The target was phosphatidylinositol-4-phosphate 5-kinase from Gammaproteobacteria incertae sedis, possibly just one domain of it.

Target sequence: MKDVEHTQKLFNDMKQVTTYRDGKKHGKETYWYPIGQKASECFYIDNKLEGELTAWTEFGLVIQQDNYKSGLLHGLSRVWNEEGQLESEIMFKHGKPSGKFTFYENGVKVKEGVADYSNDDSPYNFDNETVN

Starting minibinder: EEEEEEEEEKDRILVAILARILRRLLRLFLLRGIPSEKALEFLDIYYEAIESLMKSEKEKERAKEAYEEERREFEREYEERKEREERR

Predicted starting complex, target first:
Amino acid sequence: MKDVEHTQKLFNDMKQVTTYRDGKKHGKETYWYPIGQKASECFYIDNKLEGELTAWTEFGLVIQQDNYKSGLLHGLSRVWNEEGQLESEIMFKHGKPSGKFTFYENGVKVKEGVADYSNDDSPYNFDNETVN
Amino acid sequence: EEEEEEEEEKDRILVAILARILRRLLRLFLLRGIPSEKALEFLDIYYEAIESLMKSEKEKERAKEAYEEERREFEREYEERKEREERR
Repeated sequence: MKDVEHTQKLFNDMKQVTTYRDGKKHGKETYWYPIGQKASECFYIDNKLEGELTAWTEFGLVIQQDNYKSGLLHGLSRVWNEEGQLESEIMFKHGKPSGKFTFYENGVKVKEGVADYSNDDSPYNFDNETVN
Repeated sequence: EEEEEEEEEKDRILVAILARILRRLLRLFLLRGIPSEKALEFLDIYYEAIESLMKSEKEKERAKEAYEEERREFEREYEERKEREERR
């Protein structure tokens, strides 16, 4: 089976580059701002998000980093502001918050705790097509 | 009373954080051209996750109202941008 890279210009002048195998998303998908900076990057296995998803500002600052397993949030999810300061960290399992969470305001921790949805078998997940 | 007010203040901070996160995520989805229905499904999960971390029912209602307003604004902006791009 041979991987095929498909490039598309979006209605907002962004560029989307997606890797397919056997007609399914498999491998890297990258979005590019018109100025040439990566806007987001994620990975698929058989149309399902797998591994890291990262998003950037037009100037190259990371503003979001998530982890996926089989199309569901699984692992750490982080959000930063445009000054590069962390605003949130939430641990996910099977698409739900499970484990430590922390929120910051201007670099100062303002709320933290532990969420326990590890026993929740909710079918609520992110289809790889919802991120396209 | 003092304990309840302290917990309410912590949740009020979460509402502010939720609003900032939602606006950033919405901007990302708009820039990536993700269909509005799929973008909103993704954001609903984030909202539900954050709301589940709150204890004050008063602040949960405030969070819900703020989230629904952000959803409506996103849908409006998405359709306006889509229509402009289609006329090009």

None of these binders was made or assayed, and every structure and outcome is a prediction.

The first variant, leucine 14 to tyrosine with arginine 88 to glutamate, was likely to bind less avidly than the starting design, which served as the reference. In the binder's first helix, Leu14 had rested against target Phe103 and Lys111, while binder Arg88 had no lasting contact. The variant could not be placed reliably on the target, so a poor fit for the larger, more polar tyrosine was only a guess.

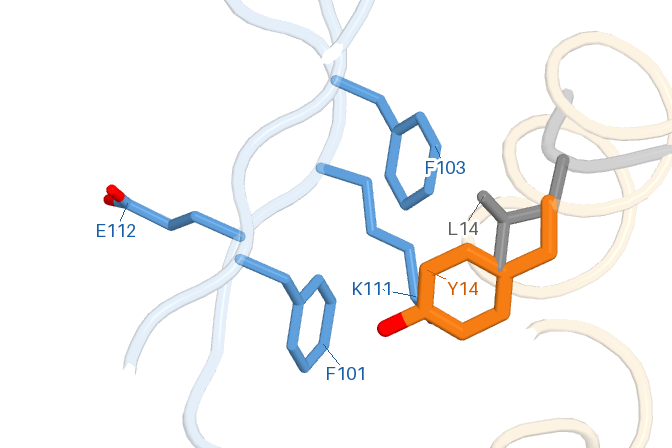
Leucine 14 to tyrosine, overlaid on the reference near target Phe103 and Lys111, with the old side chain gray, the new one orange and target residues blue. Dashes in these pictures mark polar contacts in a single prediction; some don't hold up in repeat predictions, and the text doesn't count them.

Changing isoleucine 17 to threonine and leucine 28 to asparagine was predicted to be inconsequential for binding. Binder Thr17 still met target Phe103, but Asn28 gave up the leucine's packing against target Ala55 and Ile63, and binder Ile21 left target Val79. These losses were apparently tolerable, though neither replacement was kept.

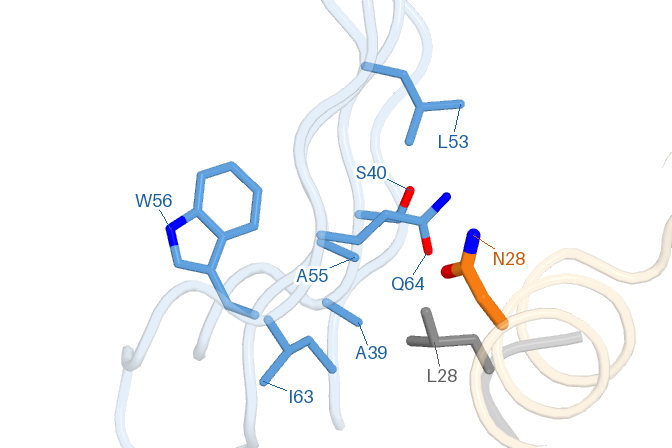
Leucine 28 to asparagine, with target Ala55, Ile63 and Gln64.

As far as predicted binding went, isoleucine 13 to glutamine with arginine 32 to methionine was highly beneficial, and this variant became the reference. Binder Gln13 only grazed target Val110, where isoleucine had packed. Binder Met32 traded the arginine's contacts with target Tyr31 and Ser40, including a hydrogen bond, for Tyr33 and Ala39, plausible partners for a flexible nonpolar chain. The binder shifted, its Arg20 reaching target Glu105 and the Tyr104 backbone while its Asp11 lost a salt bridge to target Lys111. Neither replacement could be credited alone.

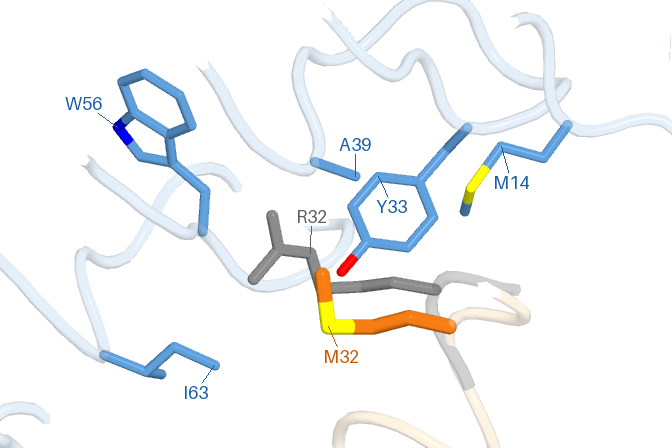
Arginine 32 to methionine, with the earlier binder overlaid on the variant near target Tyr33 and Ala39.

For glutamate 41 to arginine, alanine 49 to leucine and arginine 81 to methionine, the prediction was weaker binding. Binder Leu49 reached target Ile90, Phe101 and Phe103, whereas alanine had met Phe92. Binder Met81 leaned more fully on target Phe11, and position 41 lost a faint contact. Despite the added nonpolar packing, the binder sat differently on the target, which made the cause hard to assign. The reference stayed.

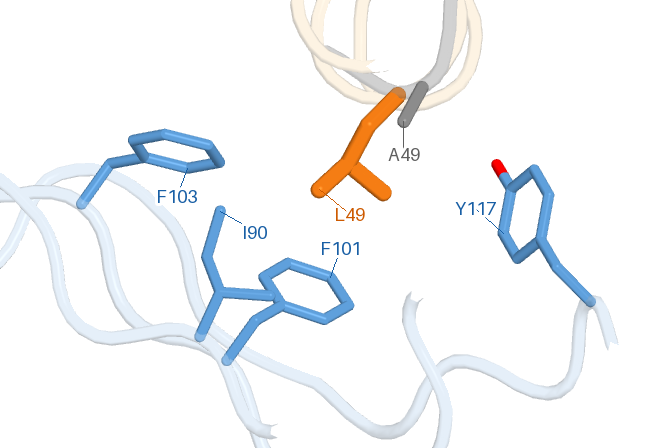
Alanine 49 to leucine, with the reference overlaid on the variant near target Ile90, Phe101 and Phe103.

The variant with isoleucine 21 to valine and glutamate 77 to lysine was likely to bind far less avidly than the reference. Binder Ile21 had pressed against target Phe103, while the shorter valine merely brushed target Val79 and Glu87. Binder position 77 had no stable contact in either form. Lost packing may have mattered, but its effect could not be separated from the charge reversal.

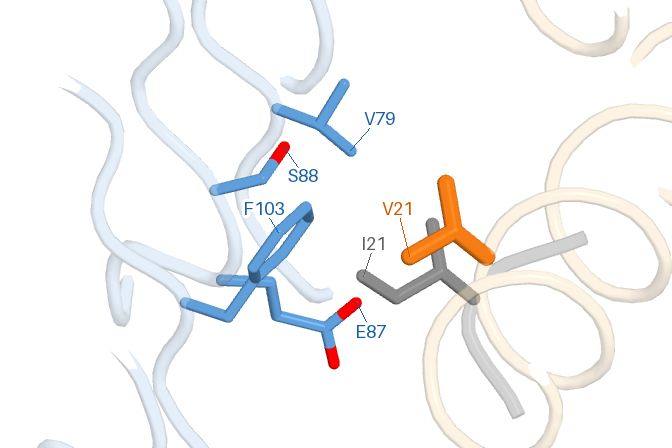
Isoleucine 21 to valine, with target Val79, Glu87 and Phe103.

Replacements of leucine 40 to alanine, phenylalanine 42 to arginine and alanine 49 to leucine were together predicted to benefit binding, and all were carried forward. Binder Phe42 had lain against target Leu53. The arginine instead formed a salt bridge with target Asp66, hydrogen-bonded to Ser77 and lay along Leu73. Binder Leu49 fitted against target Ile90, Pro97, Phe101 and Phe103, position 40 stayed out of contact, and the binder shifted, bringing its Glu7 and Lys10 to target Lys111. Since the same leucine had appeared in a poorer variant, any benefit from it seemed to depend on the accompanying replacements.

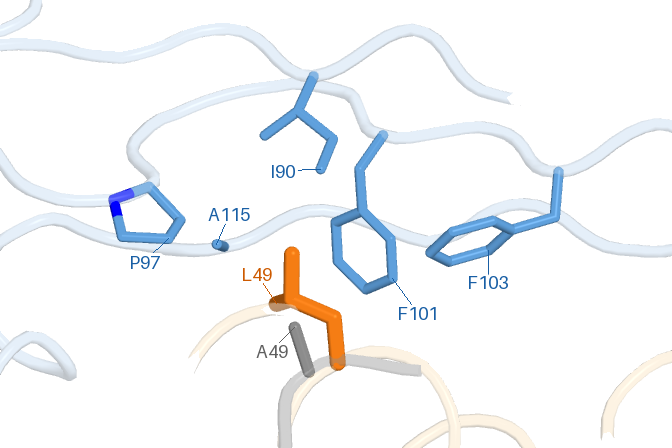
Alanine 49 to leucine, with the earlier binder overlaid on the variant near target Ile90, Pro97, Phe101 and Phe103.

In modelled binding, changing isoleucine 17, arginine 24 and methionine 32 each to tyrosine was severely detrimental. Binder Tyr17 and Tyr24 hydrogen-bonded to the target backbone at Glu87 and Trp80, respectively, but the arginine's salt bridge to target Glu87 was gone. Binder Tyr32 only skimmed target Tyr31 and Ser40, where methionine had packed. The binder also moved, and its Glu7 and Lys10 left target Lys111, perhaps because the rigid rings needed more room.

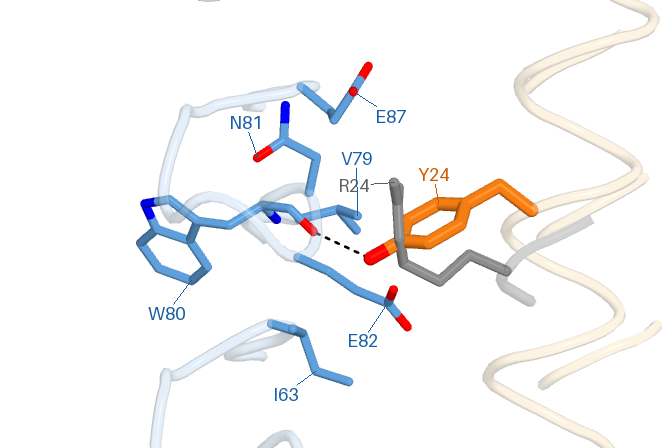
Arginine 24 to tyrosine, with target Val79, Trp80 and Glu87.

With glutamate 1 to methionine, glutamate 41 to arginine and arginine 81 to methionine, predicted binding was about unchanged, and the reference stayed. Binder positions 1 and 81 had no persistent partner before or after, and Arg41 just reached target Tyr124. New packing by binder Ile34 and Ile45 against target Phe126 and Tyr124 brought no evident advantage.

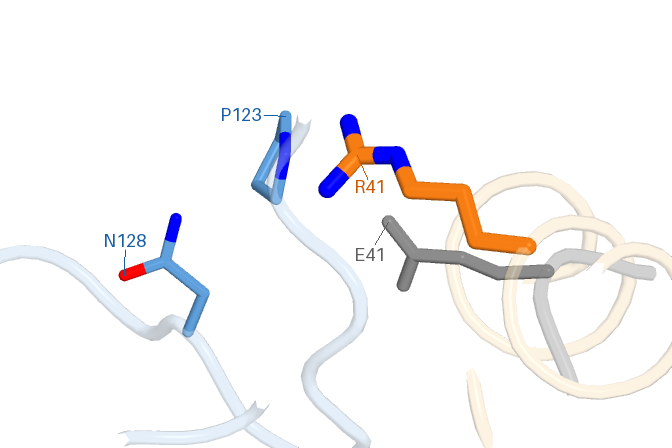
Glutamate 41 to arginine, with target Pro123 and Asn128.

The variant combining arginine 24 to phenylalanine, leucine 31 to valine and methionine 54 to valine was expected to bind much less avidly. Binder Phe24 lay against target Asn81 and Glu82 but could not supply the salt bridge to Glu87. Binder Val31 kept target Met14 and exchanged Tyr33 for Tyr31, while position 54 lost a glancing contact with target Lys111. An aromatic ring at binder position 24 had again accompanied a large decline, suggesting that this acidic spot preferred a positive charge.

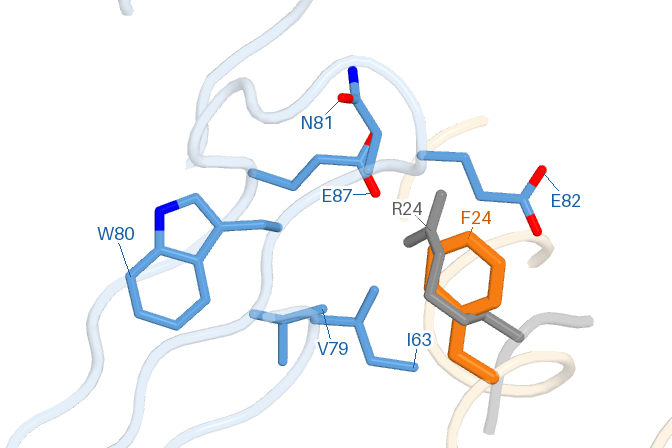
Arginine 24 to phenylalanine, with target Asn81, Glu82 and Glu87.

Changing isoleucine 45 to leucine and leucine 53 to glutamine was predicted to harm binding. Binder Leu45 sat more loosely on target Phe92 and Pro97 than isoleucine had. Binder Gln53 kept its backbone hydrogen bond to target Lys111 but lost Phe103 and Glu112. A polar amide probably suited this aromatic surface less well, although either replacement could have been responsible.

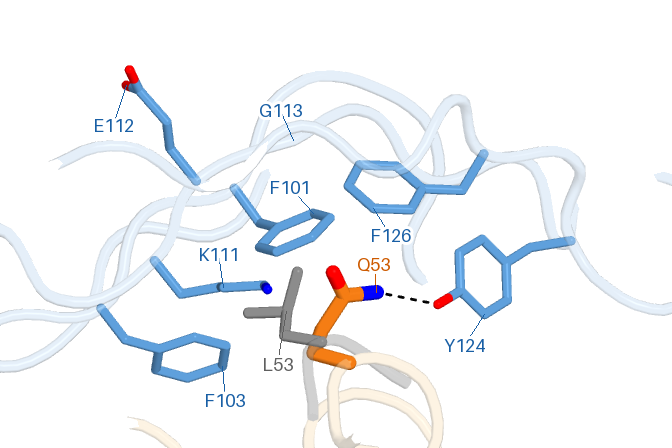
Leucine 53 to glutamine, with target Phe101, Phe103 and Lys111.

As for computed binding, leucine 28 to phenylalanine with leucine 31 to arginine was strongly detrimental. Binder Phe28 spread beyond target Ala55 to Ser40, Ile63 and Gln64. Binder Arg31 gained a backbone hydrogen bond with target Asn12 but abandoned Met14. Further along the helix, binder Glu7 and Lys10 lost their hold, so the extra bulk may have disturbed how the helix lay.

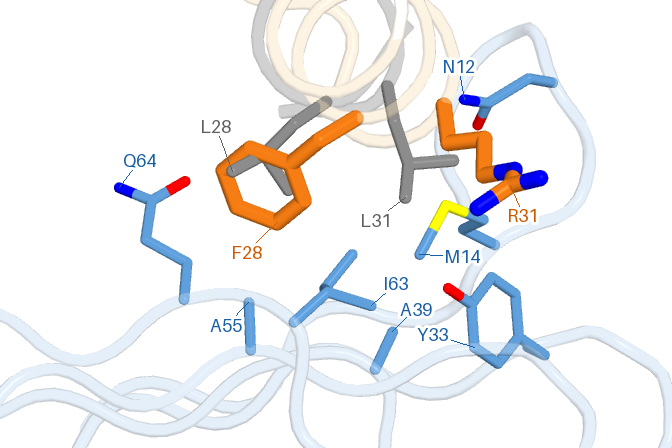
Leucine 28 to phenylalanine and leucine 31 to arginine, with target Asn12, Met14, Tyr33 and Ala55.

For leucine 28 to valine, leucine 31 to isoleucine and methionine 32 to arginine, the prediction was improved binding, and the variant became the reference. Binder Val28 retained target Ala55, and Ile31 added target Tyr31 and Ala39 to Met14 and Tyr33. The restored binder Arg32 kept the methionine's contacts and reached target Leu53. Elsewhere, binder Gln13 gained a hydrogen bond to target Glu105. Compact branched side chains seemed to fit this end of the helix, and methionine was evidently dispensable in this setting.

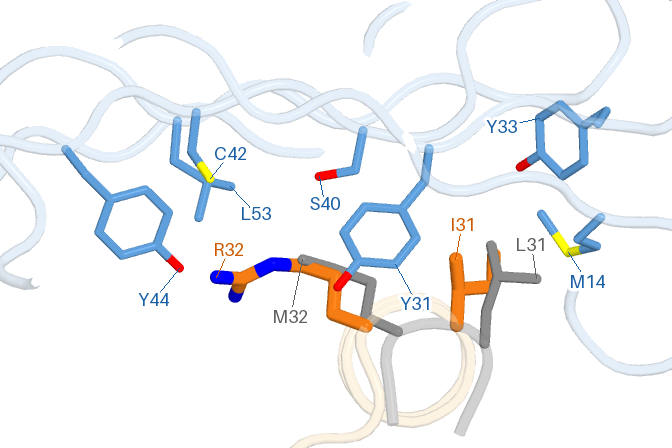
Methionine 32 to arginine and leucine 31 to isoleucine, with target Met14, Tyr31, Tyr33 and Leu53.

The variant with glutamate 41 to arginine and isoleucine 50 to valine was likely to bind about as well as the reference, and was not adopted. Binder Arg41 touched target Phe126, where glutamate had found no partner, and Val50 preserved the contact with target Phe103. The extra methyl group of isoleucine appeared to matter little there.

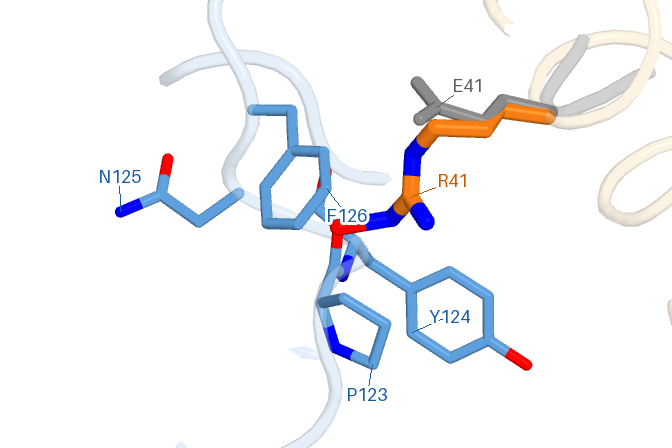
Glutamate 41 to arginine, with target Tyr124 and Phe126.

Together, isoleucine 21 to valine, glutamate 41 to arginine and lysine 82 to isoleucine were inconsequential for predicted binding, and none was kept. Binder Val21 held target Val79 but lost Glu87 and Phe103. Binder Arg41 settled against target Tyr124 and Phe126, and position 82 remained unengaged. The earlier large decline with valine at position 21 may therefore have depended on that reference or on the accompanying binder Lys77.

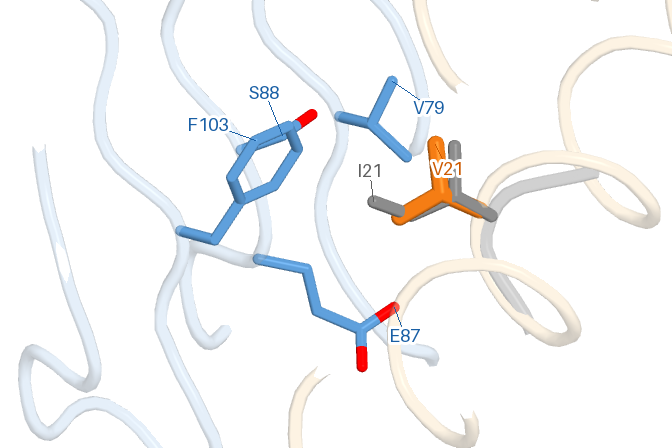
Isoleucine 21 to valine, with target Val79, Glu87, Ser88 and Phe103.

As far as expected binding went, glutamate 7 to aspartate, leucine 25 to phenylalanine and leucine 49 to phenylalanine were very detrimental. Binder Asp7 lost the salt bridge to target Lys111, plausibly because it was too short, and binder Asp11 lost its own. Both rings kept the leucines' partners, with binder Phe25 against target Gln64 and Val79 and binder Phe49 adding target Ala115. Crowding was possible, but the contacts did not establish it.

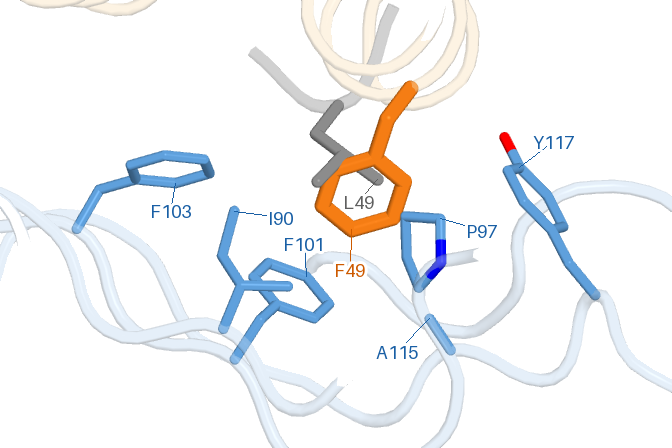
Leucine 49 to phenylalanine, with target Ile90, Phe101, Phe103 and Ala115.

For glutamate 2 to threonine with isoleucine 50 to valine, the prediction was essentially unchanged binding, so the reference stayed. Binder position 2 made no lasting contact in either form, and valine again stood in for isoleucine against target Phe103.

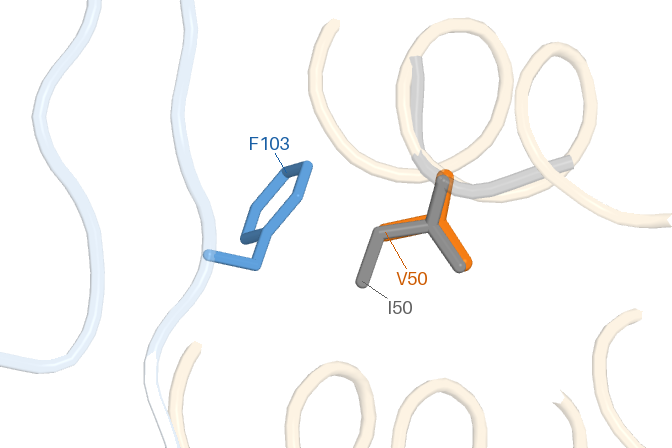
Isoleucine 50 to valine, with target Phe103.

The best design was the variant that introduced binder Val28 and Ile31 and restored Arg32, having inherited Gln13, Ala40, Arg42 and Leu49. It was predicted to bind far better than the starting design, with a confidently modelled interface.

Final sequence: EEEEEEEEEKDRQLVAILARILRRLLRVFLIRGIPSEKAAERLDIYYELIESLMKSEKEKERAKEAYEEERREFEREYEERKEREERR

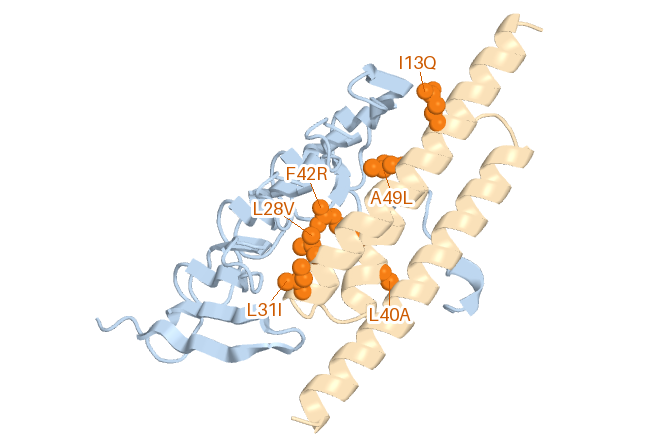
The final complex, with the target pale blue, the binder pale orange and side chains that differ from the start as orange spheres.

Although no replacement was examined alone, the predictions favored aliphatic side chains at the center of the interface. Binder Leu14, Ile17, Ile21, Leu49, Ile50 and Leu53, together with Tyr46, surrounded target Phe103, while binder Ile45 covered target Phe92 and Pro97. Compact branched residues suited binder positions 28 and 31, facing target Ala55 and Met14. Around this packing, the favored design used long charged side chains, pairing binder Arg20 and Arg24 with target Glu87, binder Arg42 with target Asp66, and binder Glu7 with target Lys111.

The predictions disfavored variants with aromatic rings at binder position 24, and other poorer variants carried new rings at 14, 17, 25, 28, 32 or 49, arginine at 31 or glutamine at 53. Lost contacts with target Lys111 often, though not always, accompanied a decline, while extra contacts with target Tyr124 and Phe126 brought no clear predicted gain.